Reading the TrmO surface one substitution at a time

The target is TrmO, the tRNA (N6-threonylcarbamoyladenosine(37)-N6)-methyltransferase, shown here as a sequence that may be only one of its domains.

Target sequence: MKIYSIGIMRSCNQNFQKIEIFEDFSKGLKGIEDSQHLWILYWLHKISRDQRKVLQVHPMGNLTQPKRGVFTTRSPARPNPIGLTKVKLVKKEGNILIVQGLDAFEGSPVLDIKSF

Starting binder, a 93-residue minibinder: GDLNFKSVEEFLKFFIENNQEEFEEILKKPKPSEEDFWDLFEEKGYRIYYEAKRIGKGNSPELEEIDNSDDDFEIKLGKVFPIFYPKIMRLLQ

In silico complex, binder last:
Amino acid sequence: MKIYSIGIMRSCNQNFQKIEIFEDFSKGLKGIEDSQHLWILYWLHKISRDQRKVLQVHPMGNLTQPKRGVFTTRSPARPNPIGLTKVKLVKKEGNILIVQGLDAFEGSPVLDIKSF
Amino acid sequence: GDLNFKSVEEFLKFFIENNQEEFEEILKKPKPSEEDFWDLFEEKGYRIYYEAKRIGKGNSPELEEIDNSDDDFEIKLGKVFPIFYPKIMRLLQ
């Protein structure tokens, strides 16, 4: 099984973020302007190979508490480091979405977009 | 290029602004706890940790010590939380 990006985070400022959707997927944007909010799924590409092996963590990073399974947490150190963020859609300019509320780094691969 | 925050406070203002709905939901609780804020902090822990690392390099011995340790990511994030949490609470007032 392979997963591939449909787009990439482009330059951010404090107020607005840009998502570029690759040309091969641009037809998937038809009608997206009707949405006020979107779910953005993106890859946490700085998470290392060793960090992807994590299956259990101490709650709140507190060593005095017994470990719990990573799927009971929101830790980015996990087998598939996927960021999931609700954003406000400001506008679409061709294959560029202008959004608010996406705190991903520039260059983050976008995996998927779902309507809210 | 990406945003280049020059201080923890500058980053935290951006972080609060970009997570306003989540903070508002937490603050609706009669007695919000540190644990309530941890879930959001952990979910965004990827962005928070790498900003802490970037801002702290050459500027914060405390943040550098956390980054240079042999601790797993979750433990490192747990050590950043008590540094950032009081600043978040002050900015939310």
């Amino acid at each position: 099984m392979k997963i591939y990006s449909i787009g990439i985070m482009r330059s951010c400022n404090q107020n607005f973020q840009k998502i570029e959707i690759f040309e091969d997927f641009s037809k998937g944007l038809k009608g997206i302007e009707d949405s006020q909010h979107l779910w953005i799924l993106y890859w946490l590409h700085k998470i290392s190979r060793d960090q992807r092996k994590v299956l259990q963590v101490h709650p709140m990073g507190n060593l005095t508490q017994p470990k719990r399974g990573v799927f009971t947490t929101r830790s980015p150190a996990r087998p598939n480091p996927i960021g999931l963020t609700k954003v406000k859609l400001v506008k679409k300019e061709g294959n560029i979405l202008i959004v608010q509320g996406l705190d991903a780094f520039e260059g983050s691969p976008v995996l998927d977009i779902k309507s809210f | 290029g990406d945003l280049n925050f020059k201080s923890v406070e500058e980053f935290l203002k951006f972080f609060i602004e970009n997570n306003q709905e989540e903070f508002e939901e937490i603050l609706k609780k009669p007695k919000p706890s540190e644990e309530d804020f941890w879930d959001l902090f952990e979910e965004k822990g990827y962005r928070i940790y790498y900003e802490a690392k970037r801002i702290g390099k050459g500027n914060s011995p405390e943040l550098e010590e956390i980054d240079n340790s042999d601790d797993d990511f979750e433990i490192k994030l747990g050590k950043v939380f008590p540094i950032f949490y009081p600043k978040i609470m002050r900015l939310l007032q």

Every structure, contact and binding outcome described here was computed by a model; none of it was measured in a laboratory.

The first step is G1Y, at the start of the binder's N-terminal loop. Under the G1Y variant, interaction with the target is predicted to be unaffected, so the starting design stays the working design. G1 makes a backbone hydrogen bond to the target's E106. Y1 only comes near C12 and E106, and its neighbour D2 loses its own backbone bond to E106 and its packing on F105. The new ring seems to find no real partner, though the contacts don't explain why these losses cost so little.

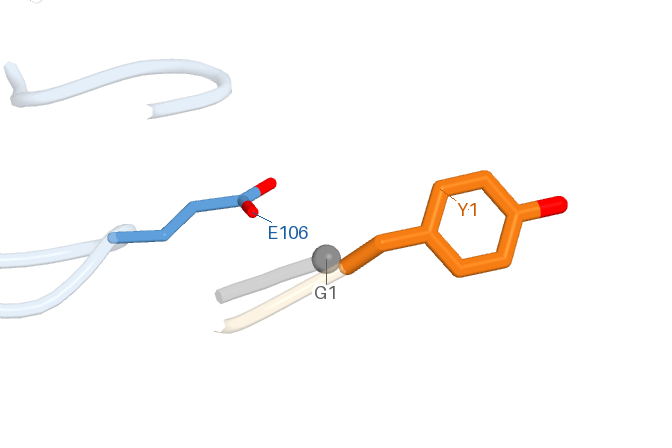
Close-up of G1Y, with the old side chain in gray, the new one in orange and the target's E106 in blue. These views use one predicted model apiece and draw its polar contacts as dashes; a bond that most other predictions lack is treated as absent in the text.

Next comes L3E+E34D, one substitution in the same loop and one near the start of helix 2. Following L3E+E34D, predicted binding to the target is unaltered, and the working design stands. L3 packs on the target's C12, N13 and Q14, while E3 keeps only a backbone hydrogen bond to N13. Position 34 sits at the edge of M60 both before and after. The binder's F5, F14 and R47 all pick up contacts with N13, while G1 and D2 lose their backbone bonds to E106. Gains and losses may roughly cancel, but with two substitutions made together, neither can be judged alone.

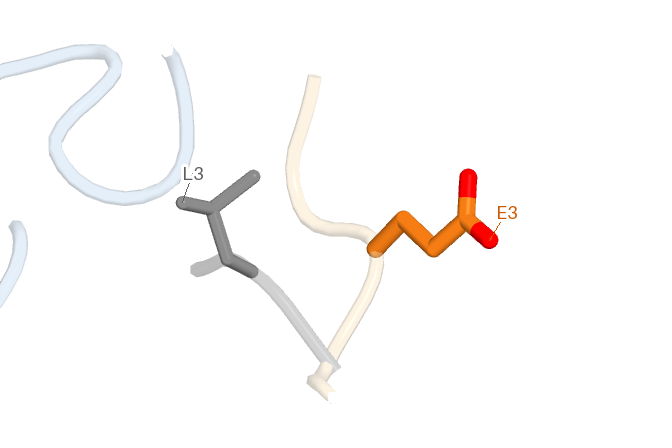
Close-up of L3E, with the old binder laid onto the new pose; no target residue is close enough to be drawn.

K44R is on helix 2, facing the target's D103. After K44R, the binder shows a predicted gain in affinity over the running best, and R44 is carried forward. K44 has a salt bridge to D103 and a hydrogen bond to T85. R44 keeps the salt bridge and packs on T85 instead of bonding to it. Around it, F5 and E10 gain contacts with Q14, while N18, N19 and Y50 each lose a hydrogen bond. Arginine preserves the positive charge that suits an acidic partner, but the contacts don't clearly show why it should do better than lysine.

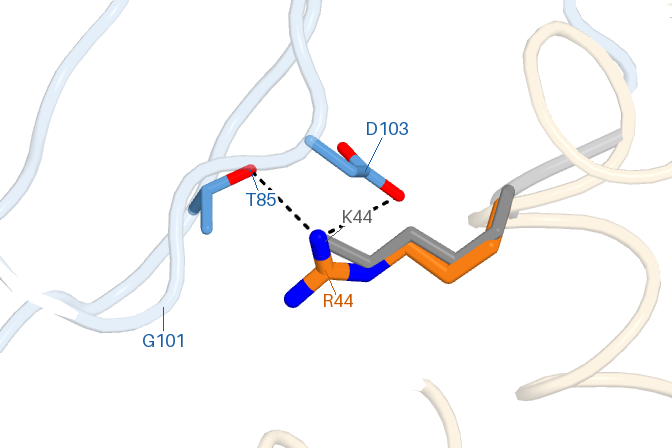
Close-up of K44R, with the target's T85, G101 and D103.

Y46E is two residues further along the same helix. Checked in silico, Y46E looks like a binder upgrade, and E46 joins the working design. Y46 packs on the target's L44, K46, I47, P76 and F105, and its side chain bonds to the backbone of K46. E46 gives up the packing on I47 and P76, but its side chain bonds to the backbone of both H45 and K46. A likely reason is charge: a glutamate beside the target's lysine K46 should be welcome, even at the price of some packing.

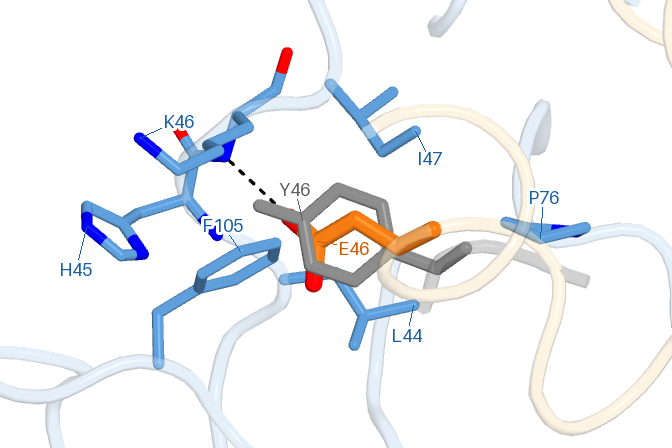
Close-up of Y46E, with the target's L44, H45, K46, I47, P76 and F105.

F14H+E21Q changes two positions on helix 1. Under the F14H+E21Q variant, interaction with the target is predicted to be unaffected, so F14 and E21 remain. F14 packs on the target's Q14 and D103; H14 keeps Q14 only. E21 lies near H37 and K86 without a firm contact, whereas Q21 forms a hydrogen bond to H37. The smaller ring's lost packing and the new polar contact may offset each other, but the pair can't be separated.

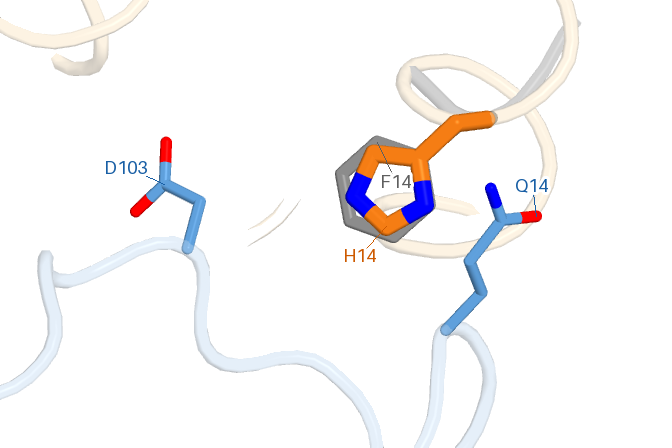
Close-up of F14H, with the target's Q14 and D103.

D39E lengthens an acidic side chain on helix 2 by one carbon. Following D39E, predicted binding to the target is unaltered, and D39 stays. D39 packs on the target's R74; E39 does too, and adds a salt bridge. That looks like an improvement on paper, yet the prediction doesn't reward it. R74 already has an acidic partner in the binder's E43, so a second one may add little.

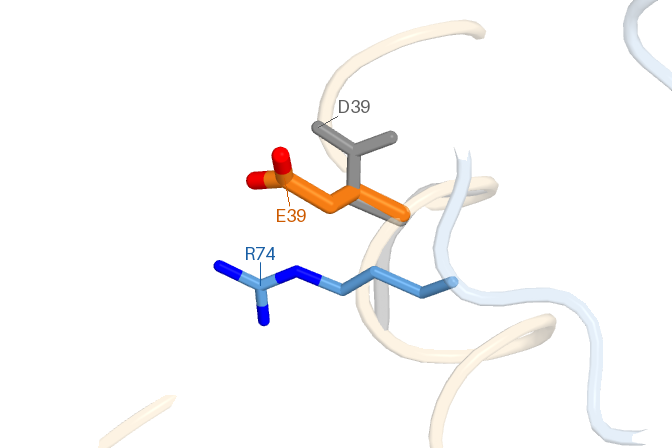
Close-up of D39E, with the target's R74.

F73Y adds a single hydroxyl to an aromatic ring on helix 4. After F73Y, the binder shows a predicted loss in affinity relative to the running best, and F73 is kept. F73 packs on the target's Q51, P76 and A77. Y73 holds on to Q51 and P76 but loses A77, and no hydrogen bond appears for its hydroxyl. The likely problem is a polar group placed where the surroundings offer it nothing.

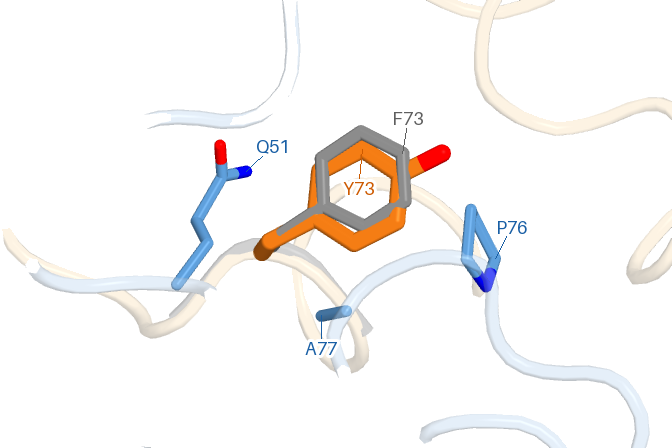
Close-up of F73Y, with the target's Q51, P76 and A77.

F14W+I75V returns to position 14 on helix 1 and pairs it with a trim on helix 4. Checked in silico, F14W+I75V looks like a binder upgrade, and both substitutions are carried forward. F14 packs on the target's Q14 and D103. W14 packs on Q14 and also bonds to its backbone through the side chain. I75 touches H58 and L63, while V75 keeps only L63. Nearby, N18 gains hydrogen bonds to Q17, Q100 and the backbone of L102. The tryptophan offers both a large ring and a polar group, which may help, but the two changes came together and the credit can't be divided.

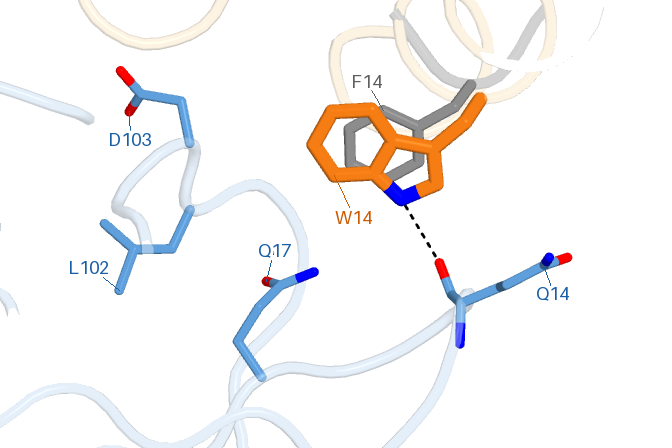
Close-up of F14W, with the target's Q14, Q17, L102 and D103.

E42M swaps a charged side chain on helix 2 for a greasy one of similar length. Under the E42M variant, interaction with the target is predicted to be disfavoured, so E42 stays. The side chain of E42 bonds to the backbone of the target's R74 and S75 and packs on both residues. M42 still packs on both, but the hydrogen bonds are gone. Methionine can fill the space, but it can't replace the polar contacts, and that is the probable cost.

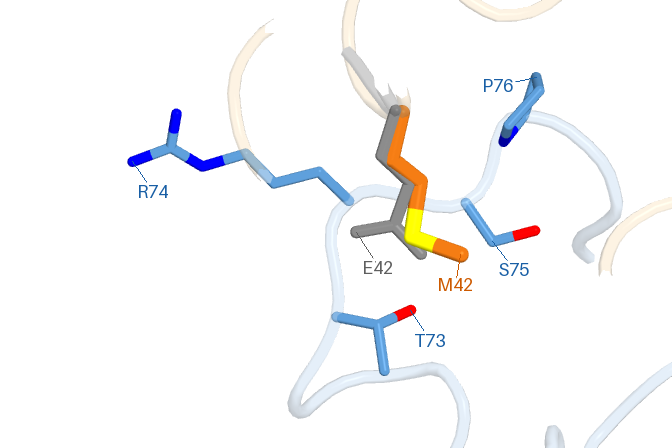
Close-up of E42M, with the target's T73, R74, S75 and P76.

W14N+R47A cuts back two side chains, one on helix 1 and one on helix 2. Following W14N+R47A, predicted binding to the target is reduced, and the working design keeps W14 and R47. N14 still packs on the target's Q14 and bonds to its backbone. R47 loses more: its side chain bonds to the backbone of D103 and A104 and packs on D103 and F105, while A47 only packs on D103. N18 and N19 gain hydrogen bonds to D103, evidently without making up the difference. Lost size and polarity are a plausible cause, but this step can't say which position matters more.

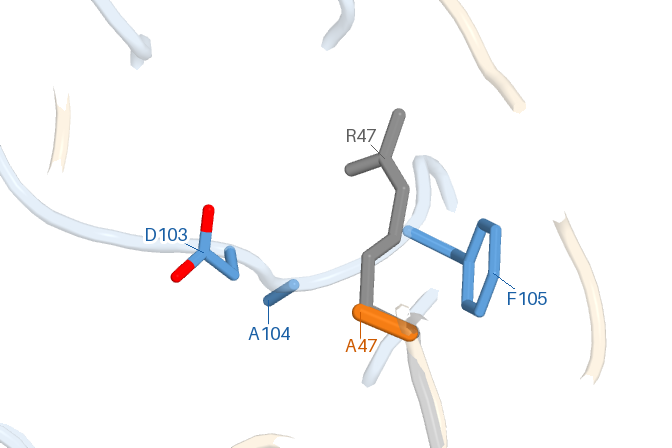
Close-up of R47A, with the target's D103, A104 and F105.

E17Q removes a charge from helix 1. After E17Q, the binder shows predicted parity in affinity with the running best, so E17 remains. E17 comes near the target's N15 and Q100 without settling on either; Q17 forms a hydrogen bond to N15. One new polar contact at this spot appears to be worth little.

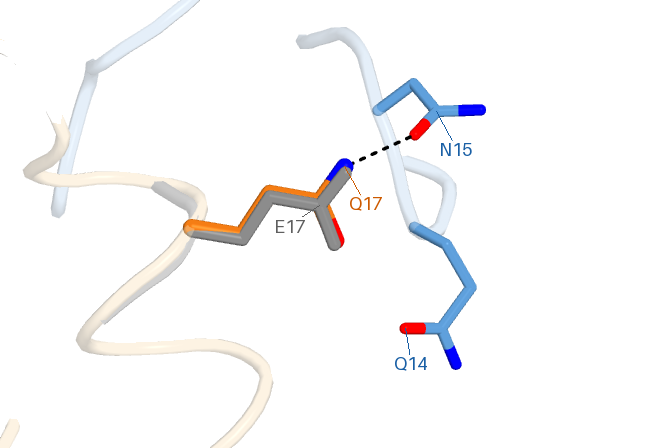
Close-up of E17Q, with the target's Q14 and N15.

E22D shortens an acidic side chain further along helix 1. Checked in silico, E22D looks like a wash, and E22 is kept. E22 only skirts the target's K86, and D22 has no lasting contact at all. The neighbouring E21 also loses its salt bridge with K86, and even that leaves the prediction where it was. Position 22 probably sits too far out to matter much.

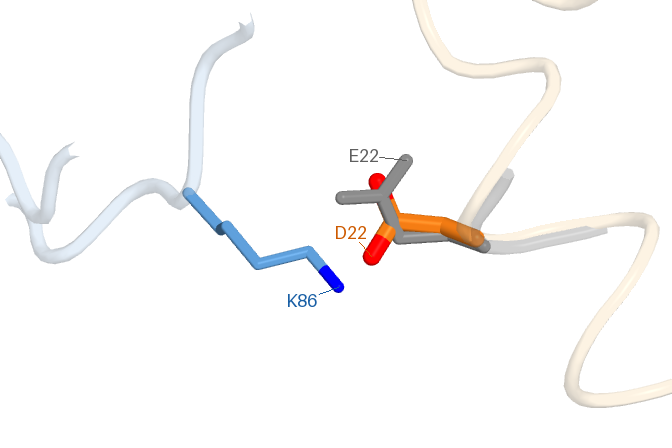
Close-up of E22D, with the target's K86.

E74D makes the same kind of cut on helix 4. Under the E74D variant, interaction with the target is predicted to be unaffected, and E74 stays. E74 packs on the target's V57 and S75 and bonds to S75. D74 keeps V57, lets go of S75, and bonds to the backbone of H58 instead. The shorter acid seems to trade one polar partner for another at no net cost.

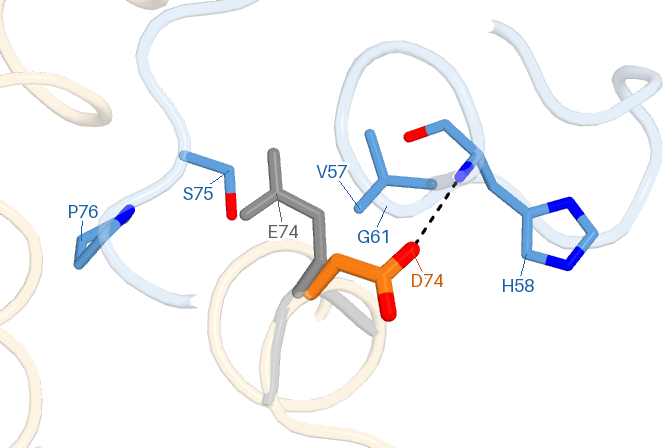
Close-up of E74D, with the target's V57, H58, G61, S75 and P76.

E46Y puts the original tyrosine back on helix 2, now in a changed setting. Following E46Y, predicted binding to the target is reduced, so E46 holds its place. Y46 regains packing on the target's I47 and P76, keeps bonds to the backbone of H45 and K46, and adds one to H45 itself. Meanwhile F73 loses I47 and E74 loses its packing on S75. Y46 has more contacts of its own than E46, yet the prediction prefers the acid, which again fits the value of a negative charge near K46.

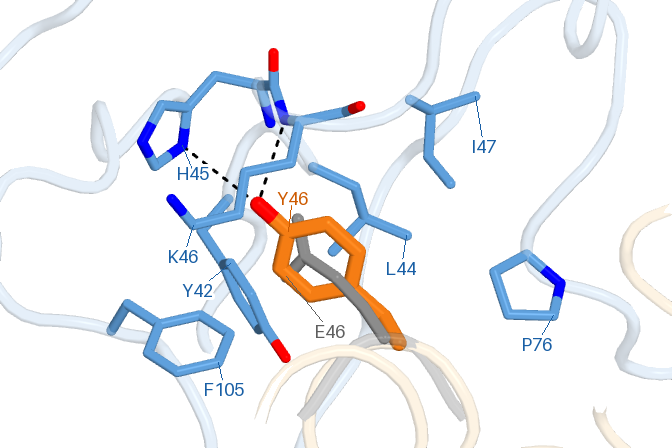
Close-up of E46Y, with the target's Y42, L44, H45, K46, I47, P76 and F105.

N18Q lengthens a polar side chain on helix 1. After N18Q, the binder shows predicted parity in affinity with the running best, and N18 is kept. N18 bonds to the target's Q17, to Q100 through its own backbone, and to the backbone of G101 and L102. Q18 keeps Q17 and the packing on G101, and bonds to the backbone of Q14 in place of the others. The same amide group on a longer arm seems able to find substitutes on this polar stretch.

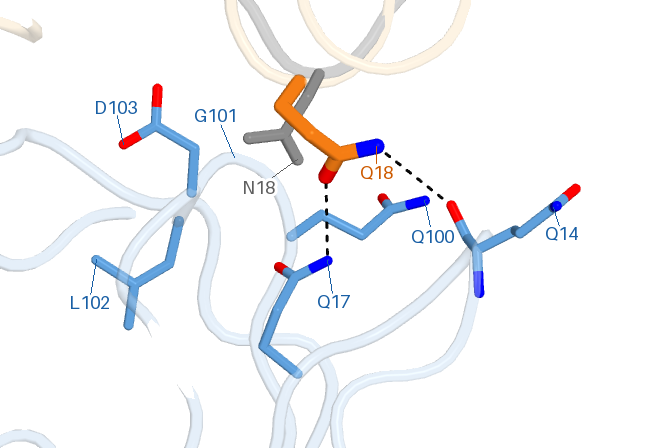
Close-up of N18Q, with the target's Q14, Q17, Q100, G101, L102 and D103.

Y50K replaces an aromatic ring near the end of helix 2 with a positive charge. Checked in silico, Y50K looks like a binder downgrade, and Y50 remains. Y50 packs on the target's K46 and F105, and its side chain bonds to the backbone of K46. K50 still packs on F105, but it brings a positive charge close to K46, which carries the same charge. D2 also loses its contacts with E106. Repulsion between the two lysines, along with the lost ring, is the likely reason.

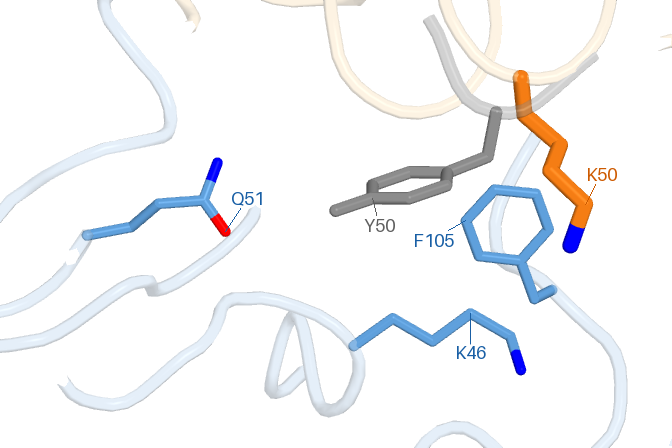
Close-up of Y50K, with the target's K46, Q51 and F105.

E21L+E42Y removes one acid from helix 1 and another from helix 2. Under the E21L+E42Y variant, interaction with the target is predicted to be disfavoured, so both glutamates stay. E21 bonds to the target's H37 and has a salt bridge with K86; L21 only packs on K86. E42 bonds to the backbone of R74 and S75. Y42 spreads over T73, R74, S75 and P76, with a single hydrogen bond to S75. Lost charge and polar contacts are a reasonable explanation, though the two positions can't be told apart here.

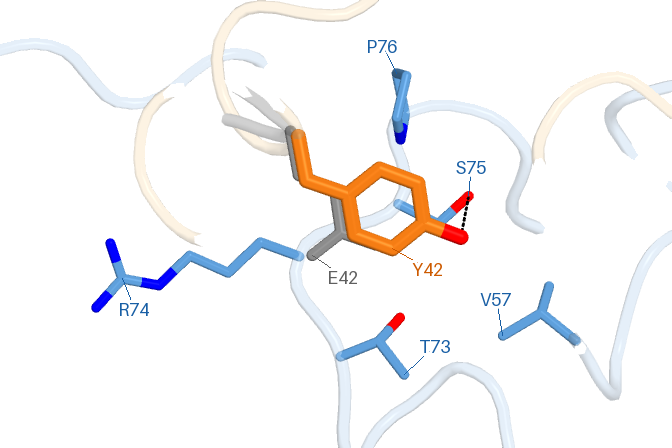
Close-up of E42Y, with the target's V57, T73, R74, S75 and P76.

R47L tests position 47 on helix 2 by itself. Following R47L, predicted binding to the target is reduced, and R47 is kept. R47 bonds to the backbone of the target's D103 and A104 and packs on D103 and F105. L47 keeps all of that packing but none of the hydrogen bonds, and D2 and N18 lose backbone bonds of their own. Greasy bulk alone seems a poor replacement for a side chain that is both long and polar.

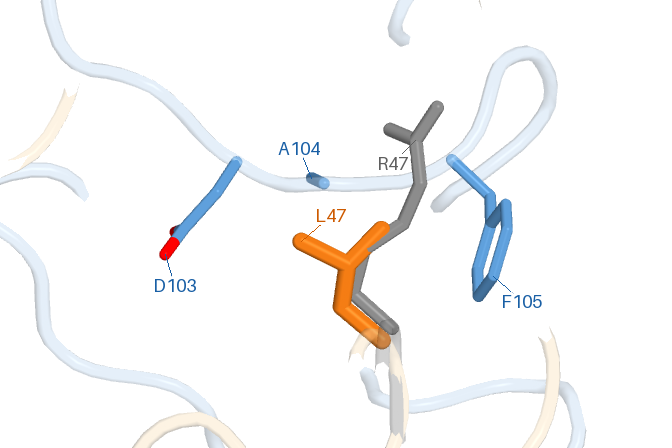
Close-up of R47L, with the target's D103, A104 and F105.

The overall best is the design that came out of F14W+I75V. It differs from the start by K44R, Y46E, F14W and I75V, and is predicted to bind far better than the starting design.

Best design: GDLNFKSVEEFLKWFIENNQEEFEEILKKPKPSEEDFWDLFEERGERIYYEAKRIGKGNSPELEEIDNSDDDFEVKLGKVFPIFYPKIMRLLQ

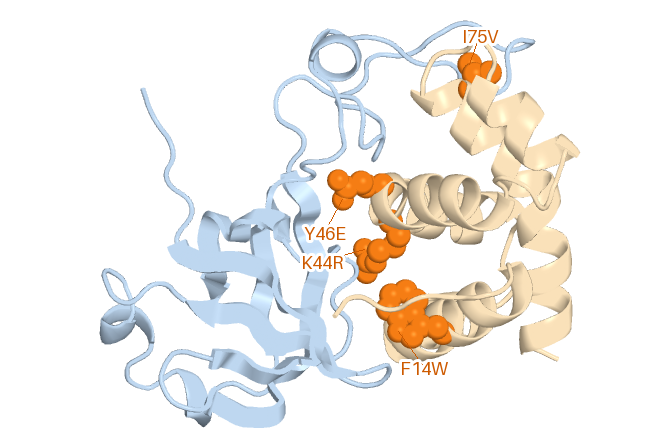
The whole final complex, with the target in pale blue, the binder in pale orange, and the side chains that differ from the start as orange spheres.

What does this target want from a binder? The predictions favor a helix 2 that carries most of the polar work. Position 42 should be a glutamate that reaches the backbone of R74 and S75: methionine does worse there, and tyrosine does worse in a step shared with E21L. Position 44 should be positive to pair with D103, with arginine preferred over lysine. Position 46 should be glutamate beside K46, since tyrosine loses to it in both directions. Position 47 should be arginine, because leucine fails there alone and alanine fails alongside W14N. Position 50 should stay tyrosine, and a lysine facing K46 is best avoided.

On helix 4, position 73 favors a plain phenylalanine against P76 and A77, without an added hydroxyl. Tryptophan at 14 and valine at 75 are favored as a pair, and their separate shares remain unknown. Positions 1, 17, 18, 22, 39 and 74 tolerate the single changes tried, so they look like poor places to seek large gains. The main things to avoid are greasy replacements for side chains that bond to the target's backbone, and positive charge near K46. Counting contacts is not enough: several substitutions gain a hydrogen bond or a salt bridge with no predicted benefit.